# Fitting a nanobody to a bacterial P-II protein

The surface covered by this nanobody spanned two helices, part of a strand and neighboring loops of the bacterial putative nitrogen regulatory protein P-II glnB-like protein 1. It mixed charged side chains with hydrophobic patches. All structures and effects on binding described here were computed rather than measured, and may be mistaken.

Target sequence: MKMIQAIVRPEKANDVVLSLEKTGILALTRMDVMGHGRQRGIHVGTIHYAEIAKVFFMIVVENHDMDRAVNAIRIAACTGNPGDGKIFVSSLLESRTIRESGKSVASQKITDHESTPLSGKGV

Starting nanobody: QVQLVESGGGLVQPGGSLRLSCVASGFTVSSYHVNWFRQAPGKEREFVAGVGRDADDTYYADSVKGRFTVSRDDAKNTVYLQMNSLKPEDTGVYYCKREDYDIDRNLWGQGTQVTVSS

This is the structural model for those sequences.
């Protein structure tokens, strides 16, 4: 498994979610963050802010999904200007679902009683 | 029982066509994204094409755009992959996968062999 961490412009965040969903990559977490980047902050009127609002994505993918996920994020988030953000990719040793007692390492466990989608939200 | 079953694979000449079927049992196929993957000998699985919950929401790998078409028949609970203008590099085992919001709950089919050779 791979961990993908992407820092993108807030105005591009919804485009990133839609781009990933159009490739079947559904599992993601996003959060609002403040970054200290190459733009060296912003001005709002006479006030200078050293940090700029960004959106951070945390995305876990299987290895065969990694290139597709990275390309979906890059294409959706890119403006060609400084401050577009960055994508980090790392190896993930294991993942554990808090509701379940097992762990997901290299194998997948499927049971019949877990197949009913009630709402399409989360776990 | 919850499962996916692929069929329609076989031997075909370069330039030929095949239609693969992925039949879902134990769940409604239109409630999920269903993706096609393929695996050539000695290689990792690669994404081919997929369909979202809306049957018109289809997407393709660059290597198959314009040649392959994914579709879904909700009455038969089945996803199809129409493969046209087949090339030797399309050879491999083709799998369908039900995508989940929990990566641990993804469901794979058993695969169907596609061989493109003269």
């Amino acid at each position: 498994m791979k961990m993908i961490q992407a820092i993108v412009r807030p105005e591009k965040a919804n485009d990133v979610v839609l781009s990933l969903e159009k490739t079947g990559i559904l599992a993601l977490t996003r959060m609002d963050v403040m970054g200290h980047g190459r733009q060296r902050g912003i001005h709002v009127g006479t006030i200078h802010y050293a940090e700029i609002a960004k959106v951070f994505f945390m995305i876990v993918v299987e290895n065969h999904d990694m290139d597709r996920a990275v390309n979906a994020i890059r294409i959706a988030a890119c403006t060609g200007n400084p401050g577009d953000g960055k994508i980090f990719v790392s190896s993930l040793l294991e993942s554990r679902t808090i509701r379940e007692s097992g762990k997901s390492v290299a194998s997948q466990k499927i049971t019949d009683h877990e197949s009913t989608p009630l709402s399409g939200k989360g776990v | 029982q919850v499962q996916l079953v692929e069929s329609g694979g076989g031997l075909v000449q370069p330039g030929g066509s095949l239609r693969l079927s992925c039949v879902a049992s134990g769940f409604t196929v239109s409630s999920y994204h269903v993706n096609w993957f393929r695996q050539a000998p000695g290689k990792e699985r690669e994404f081919v094409a997929g369909v979202g919950r809306d049957a018109d929401d289809t997407y393709y790998a660059d290597s198959v755009k314009g040649r392959f078409t994914v579709s879904r028949d909700d009455a038969k609970n089945t996803v199809y992959l129409q493969m046209n203008s087949l090339k030797p590099e399309d050879t491999g085992v083709y799998y369908c996968k039900r995508e989940d919001y929990d990566i641990d709950r993804n469901l794979w089919g058993q695969g169907t062999q596609v061989t493109v050779s003269s």

Residues are numbered sequentially along each chain, not by an antibody scheme. Each trial applied script-chosen changes to the best design so far, called the working design, and was compared with it.

## Around the target's Leu26 and Glu62

Trial 1 changed the binder's Ser31 to Trp in CDR1 and Lys97 to Tyr in CDR3. Ser31 had no stable partner, while Lys97 formed salt bridges with the target's Glu62 and Asp65. The variant ranked worse and was dropped. It could not be placed reliably on the target. Losing a positive charge beside these acids was a plausible cause, although Trp31 may have contributed.

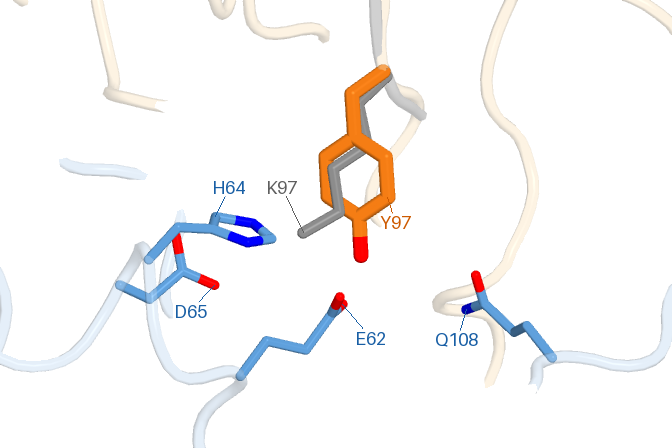
Lys97 to Tyr is overlaid on the earlier pose, with the old side chain gray, the new one orange, and target residues including Glu62, His64 and Asp65 blue. In every panel, a dashed line is a polar contact in that particular model; a bond that most other predictions lack is treated as absent in the text.

Trial 2 changed Glu99 to Pro in CDR3, where the glutamate grazed the target's Gly24 and Leu26. Predicted affinity was higher, and Pro99 entered the working design. Proline packed against Leu26, and the binder's Asp57 gained a salt bridge to the target's Lys22. A compact nonpolar ring probably suited the leucine better than a carboxylate had.

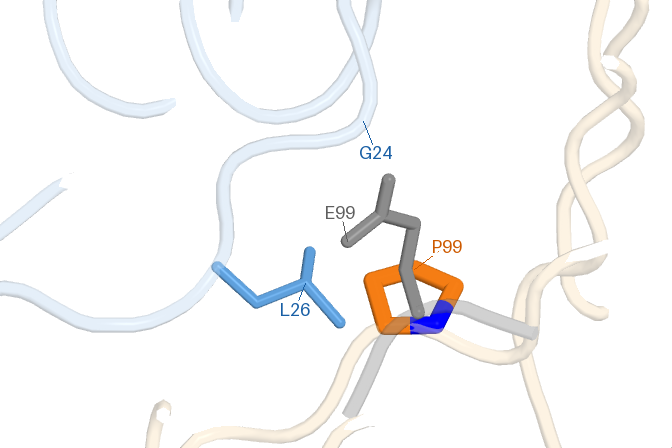
Glu99 to Pro is shown beside target Gly24 and Leu26.

In trial 3, His33 to Trp enlarged a CDR1 side chain that rested on the target's Leu26. The change was predicted to impair binding and was not kept. Tryptophan reached the target's Glu21 and Lys22 as well as Leu26, but the pose shifted and the binder's Asp57 lost its salt bridge. The larger ring may have fitted poorly in these surroundings.

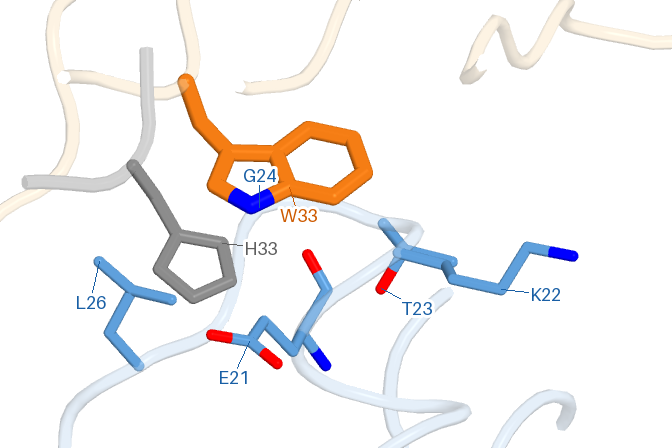
His33 to Trp is shown with target Glu21, Lys22 and Leu26.

## The target's Lys22 and the loop at Thr97

Trial 4 combined His33 to Trp, Asp57 to Asn in CDR2, and Asp104 to Tyr in CDR3. The old residues respectively packed against the target's Leu26, paired with Lys22 and hydrogen-bonded to Thr97. This combination ranked far worse and was discarded. No dependable pose emerged to explain the loss.

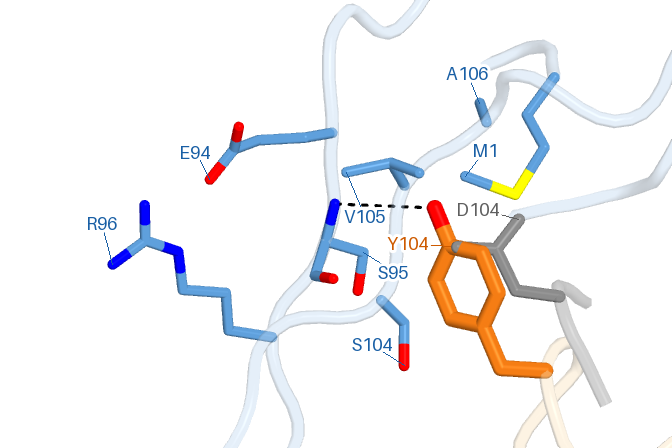
Asp104 to Tyr appears with target Met1, Glu94 and Ser95.

Trial 5 changed Asp102 to Ser and Asn106 to His, at CDR3 positions hydrogen-bonded to the target's Thr97 and Glu62, respectively. Predicted affinity was far lower, so neither change stayed. The variant's placement was uncertain. Hydrogen bonds depend on reach and angle, which the replacements may have failed to match.

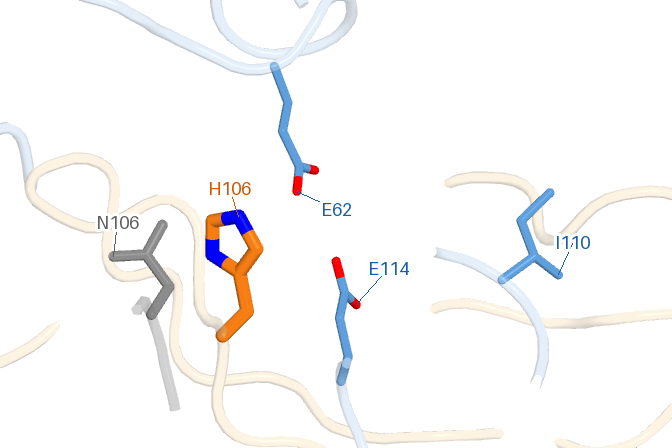
Asn106 to His appears with target Glu62, Ile110 and Glu114.

Trial 6 paired Tyr59 to Lys in CDR2 with Arg105 to Tyr in CDR3. Tyr59 lay against the target's Lys22 and Thr23, and Arg105 sat near the like-charged Arg99. The pair ranked far worse and was rejected. Without a reliable pose, repulsion between the new lysine and the target's Lys22 remained only a possible explanation.

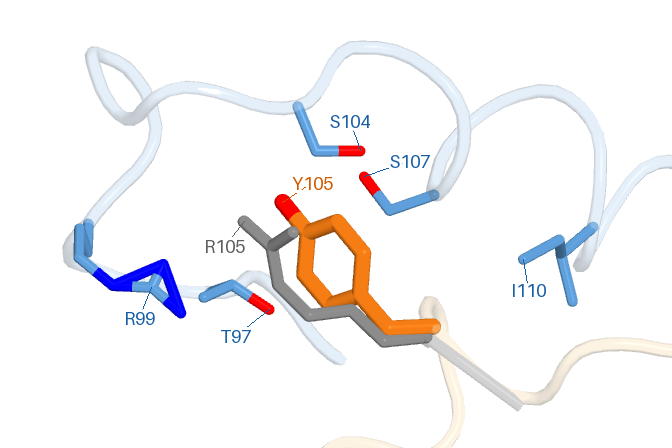
Arg105 to Tyr is overlaid on the earlier pose near target Thr97 and Arg99.

Trial 7 combined His33 to Trp, Asn35 to Gly and Asp104 to Tyr. His33 lay on the target's Leu26, its CDR1 neighbor Asn35 brushed Gly24, and Asp104 hydrogen-bonded to Thr97. The variant ranked far better and became the working design.

In a shifted pose, Trp33 hydrogen-bonded to the backbone of the target's Lys22 and packed against Thr23, Gly24 and Arg68. Tyr104 met the target's Met1 and hydrogen-bonded to Ser95. The binder's Pro99 gained contact with Gly24, while some framework packing and the Asp57 salt bridge disappeared. Gly35 had no stable target contact, but removing its side chain may have made room for the tryptophan that fared poorly in trials 3 and 4. No variant isolated that effect.

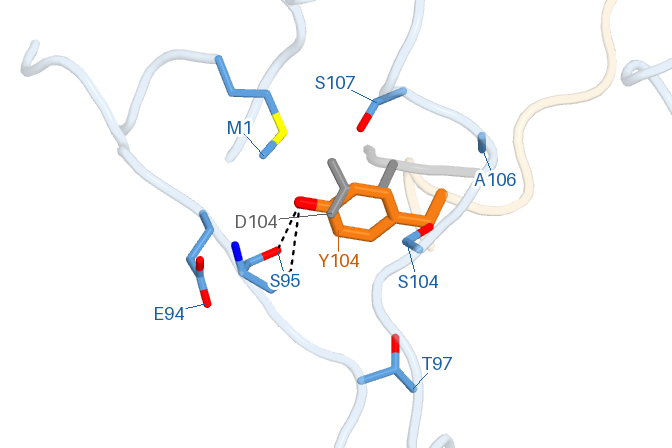
Asp104 to Tyr is shown among target Met1, Ser95 and Thr97.

Trial 8 changed Asp100 to Ser, at a CDR3 position that skimmed the target's Leu26 and Ala27. Predicted affinity was essentially unchanged, and Asp100 stayed. Although the pose moved, serine made the same marginal contacts, suggesting that this side chain contributed little.

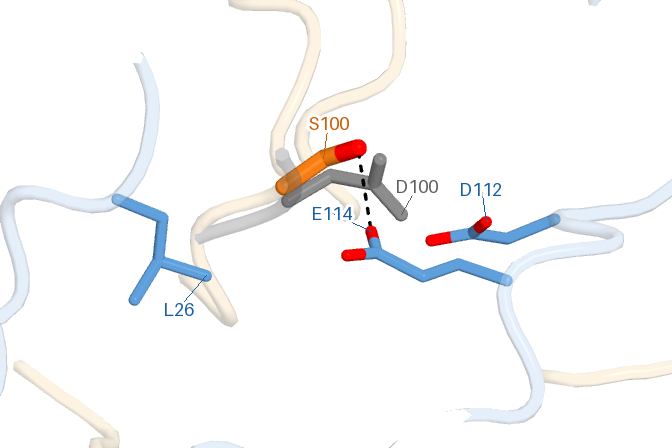
Asp100 to Ser is shown near target Leu26, Asp112 and Glu114, with the old binder overlaid on the new pose.

Trial 9 paired Asp57 to Asn with Arg105 to Tyr. By then Asp57 only grazed the target's Lys22, and Arg105 had no lasting partner. Together the changes were predicted to improve binding, and both were carried forward.

Asn57 packed against Lys22 and hydrogen-bonded to its backbone, while Tyr105 both packed and hydrogen-bonded with the target's Arg99 and Glu100. As the pose shifted, the binder's Tyr104 moved from Met1 and Ser95 to Thr97 and Glu100, Asp102 bonded to Thr97, and Trp33 left Arg68. Neutral polar groups apparently served well where the old charges lacked firm partners. Each change had earlier belonged to a losing combination, so context probably mattered.

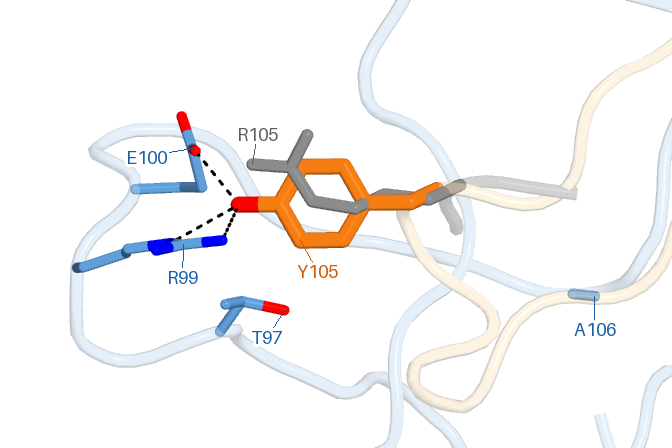
Arg105 to Tyr is shown with target Thr97, Arg99 and Glu100.

Trial 10 changed Asn57 to Asp, Tyr104 to Asp and Tyr105 to Asp. Asn57 held the target's Lys22, and the tyrosines covered Thr97, Arg99 and Glu100. The result ranked far worse and was set aside. In the altered pose, Asp104 hydrogen-bonded to Thr97, but Asp57 and Asp105 scarcely reached Lys22 and Arg99. Lost aromatic packing and added negative charge near the target's Glu100 were likely costs.

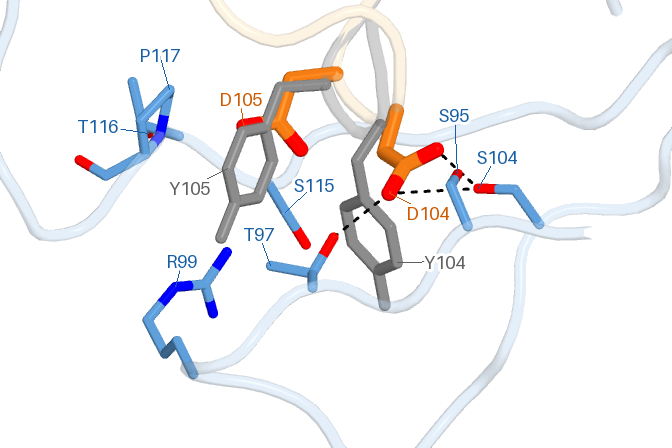
Tyr104 to Asp and Tyr105 to Asp appear with target Ser95, Thr97 and Arg99.

## The helical surface at Thr23 and Arg68

In trial 11, Tyr59 to Leu replaced a binder ring that lay against the target's Thr23 and Arg68. The variant ranked about the same, and tyrosine was retained. Leucine kept both partners despite a shift in pose, suggesting that nonpolar bulk sufficed here.

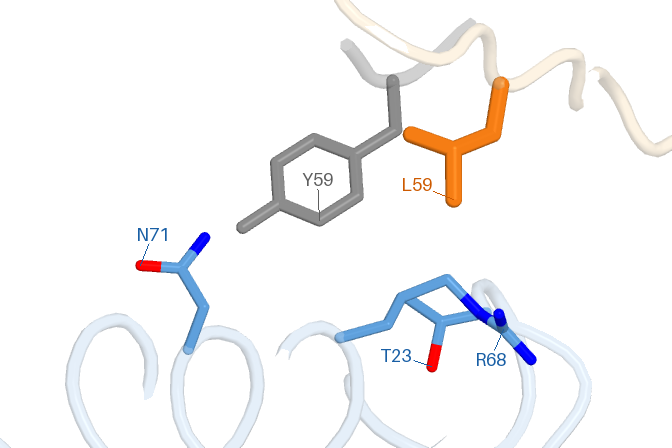
Tyr59 to Leu is shown with target Thr23, Arg68 and Asn71.

Trial 12 changed Tyr59 to Arg, on the same patch, and Asp102 to Asn, at the hydrogen bond to the target's Thr97. Predicted affinity fell steeply, leaving the working design as it was. No trustworthy pose was found. Arginine may have been repelled by the target's Arg68, though neutralizing Asp102 could also have mattered.

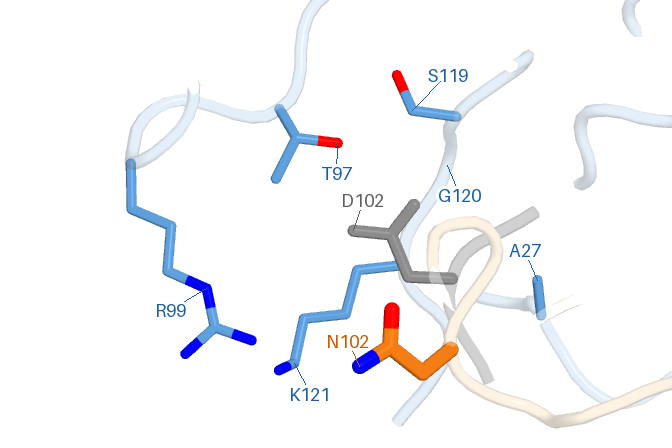
Asp102 to Asn is overlaid on the earlier pose near target Ala27, Thr97 and Arg99.

Trial 13 combined Trp33 to Tyr, Asn57 to Val and Tyr104 to Asp. Trp33 and Asn57 bonded to the backbone of the target's Lys22, while Tyr104 rested on Thr97 and Glu100. This set ranked far worse and was dropped. The pose moved, with Tyr33 bonding to the target's Thr23 backbone, Val57 merely packing against Lys22, and Asp104 bonding to Thr97. These contacts apparently could not replace the bonds to Lys22 and the ring at position 104.

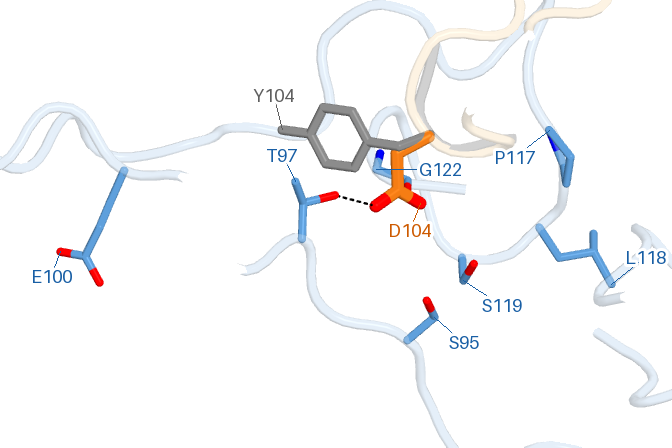
Tyr104 to Asp appears with target Ser95, Thr97 and Glu100.

## CDR3 and the surface around Val60

Trial 14 changed Tyr59 to Trp, beside the target's Thr23 and Arg68, and Ile103 to Asn, against the target's Val60. The pair was predicted to impair binding severely and was rejected. Its pose was unresolved. A polar amide probably suited valine poorly, but the larger ring at position 59 could have shared the blame.

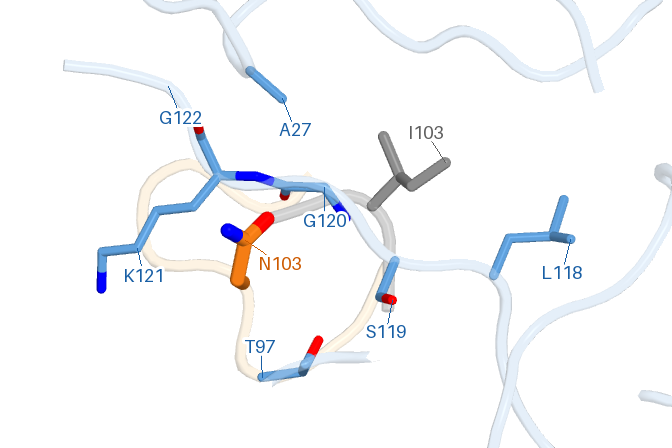
Ile103 to Asn is overlaid on the earlier pose near target Ala27, Thr97 and Leu118.

Trial 15 changed Ile103 to Ser and Tyr104 to Ser, where the old side chains covered the target's Val60, Thr97 and Glu100. It ranked far worse, and neither serine was kept. The complex could not be modelled with confidence, but such small residues would be expected to sacrifice much of that packing.

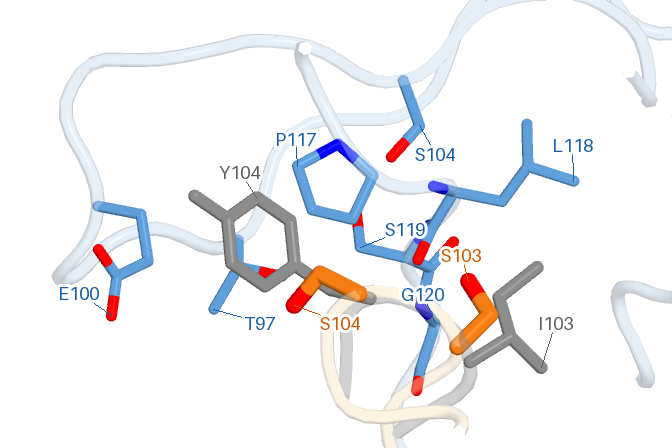
Ile103 to Ser and Tyr104 to Ser are overlaid on the earlier pose near target Thr97, Glu100 and Leu118.

In trial 16, Asp100 to Asn altered the binder residue lightly touching the target's Leu26 and Ala27. Predicted affinity held about level, so Asp100 remained. In a shifted pose, asparagine brushed those residues and Gly122, and the binder's Asp102 gained packing against Thr97. As with serine, the charge seemed dispensable.

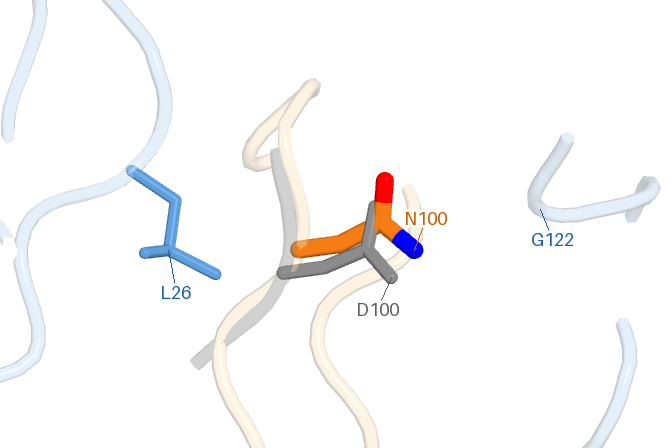
Asp100 to Asn is shown with target Leu26 and Gly122.

Trial 17 paired Lys97 to Met with Tyr104 to Arg. Lys97 formed salt bridges with the target's Glu62 and Asp65 and hydrogen-bonded to His64, while Tyr104 lay on Thr97 and Glu100. The variant ranked far worse and was discarded. It had no reliable placement. Methionine cannot form salt bridges, a plausible cost consistent with trial 1, although neither trial changed Lys97 alone.

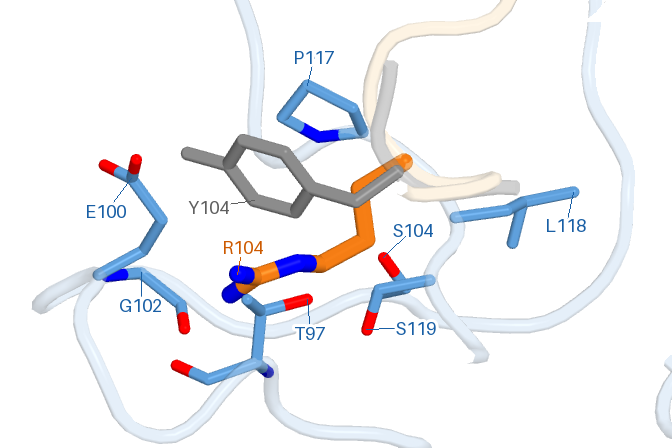
Tyr104 to Arg is overlaid on the earlier pose near target Thr97 and Glu100.

Trial 18 combined Arg53 to Leu in CDR2, Tyr59 to Arg and Ile103 to Asp. Arg53 formed a salt bridge with the target's Glu21, Tyr59 touched Thr23 and Arg68, and Ile103 met Val60. Predicted affinity was much lower, and the working design stood. With the pose uncertain, the lost salt bridge, repulsion from Arg68 and a charge against valine were all possible causes.

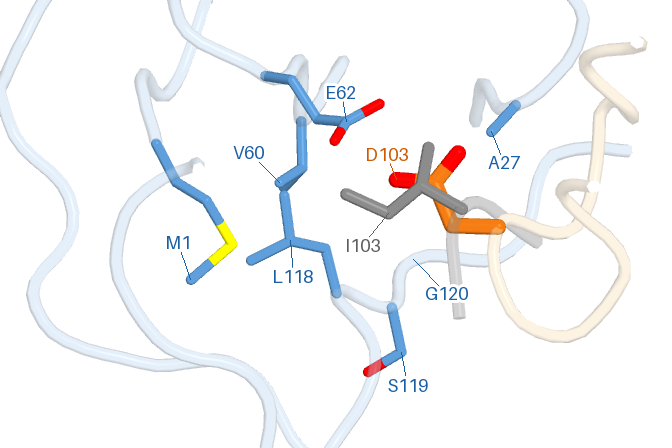
Ile103 to Asp is overlaid on the earlier pose near target Ala27, Val60 and Glu62.

## The whole interface

The best design came from trial 9 and carried His33 to Trp, Asn35 to Gly, Asp57 to Asn, Glu99 to Pro, Asp104 to Tyr and Arg105 to Tyr. It ranked far better than the start, and its interface was predicted with confidence.

Final nanobody: QVQLVESGGGLVQPGGSLRLSCVASGFTVSSYWVGWFRQAPGKEREFVAGVGRDADNTYYADSVKGRFTVSRDDAKNTVYLQMNSLKPEDTGVYYCKRPDYDIYYNLWGQGTQVTVSS

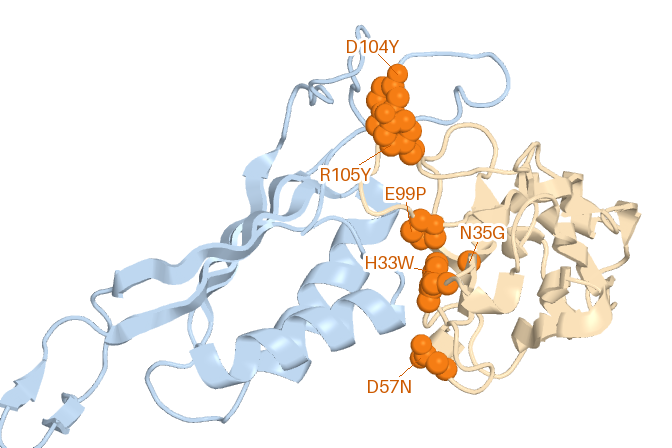
The final complex is shown with the target pale blue, the binder pale orange and the side chains that differ from the start as orange spheres.

Along the target's Lys22 to Leu26 stretch, the predictions favored close packing and backbone hydrogen bonds, supplied by the binder's Pro99, Asn57, and Trp33 accompanied by Gly35. Only proline's benefit was shown in isolation. Over the target's Thr97 to Glu100 loop, they favored designs with tyrosines at binder positions 104 and 105.

The preferred designs also kept a positive Lys97 facing the target's Glu62 and Asp65, a hydrophobic Ile103 on Val60, and hydrogen bonds from Asp102 and Asn106. The binder's Arg53 paired with Glu21, and its framework residues Phe37, Phe47 and Trp108, never varied, covered His64 and Arg68. Binder position 59 accepted tyrosine or leucine, and position 100 tolerated small polar alternatives.

On the evidence of combined changes, the predictions argued against removing Lys97, placing a positive charge at position 59, making position 103 polar, or trading the tyrosines at 104 and 105 for small or charged side chains.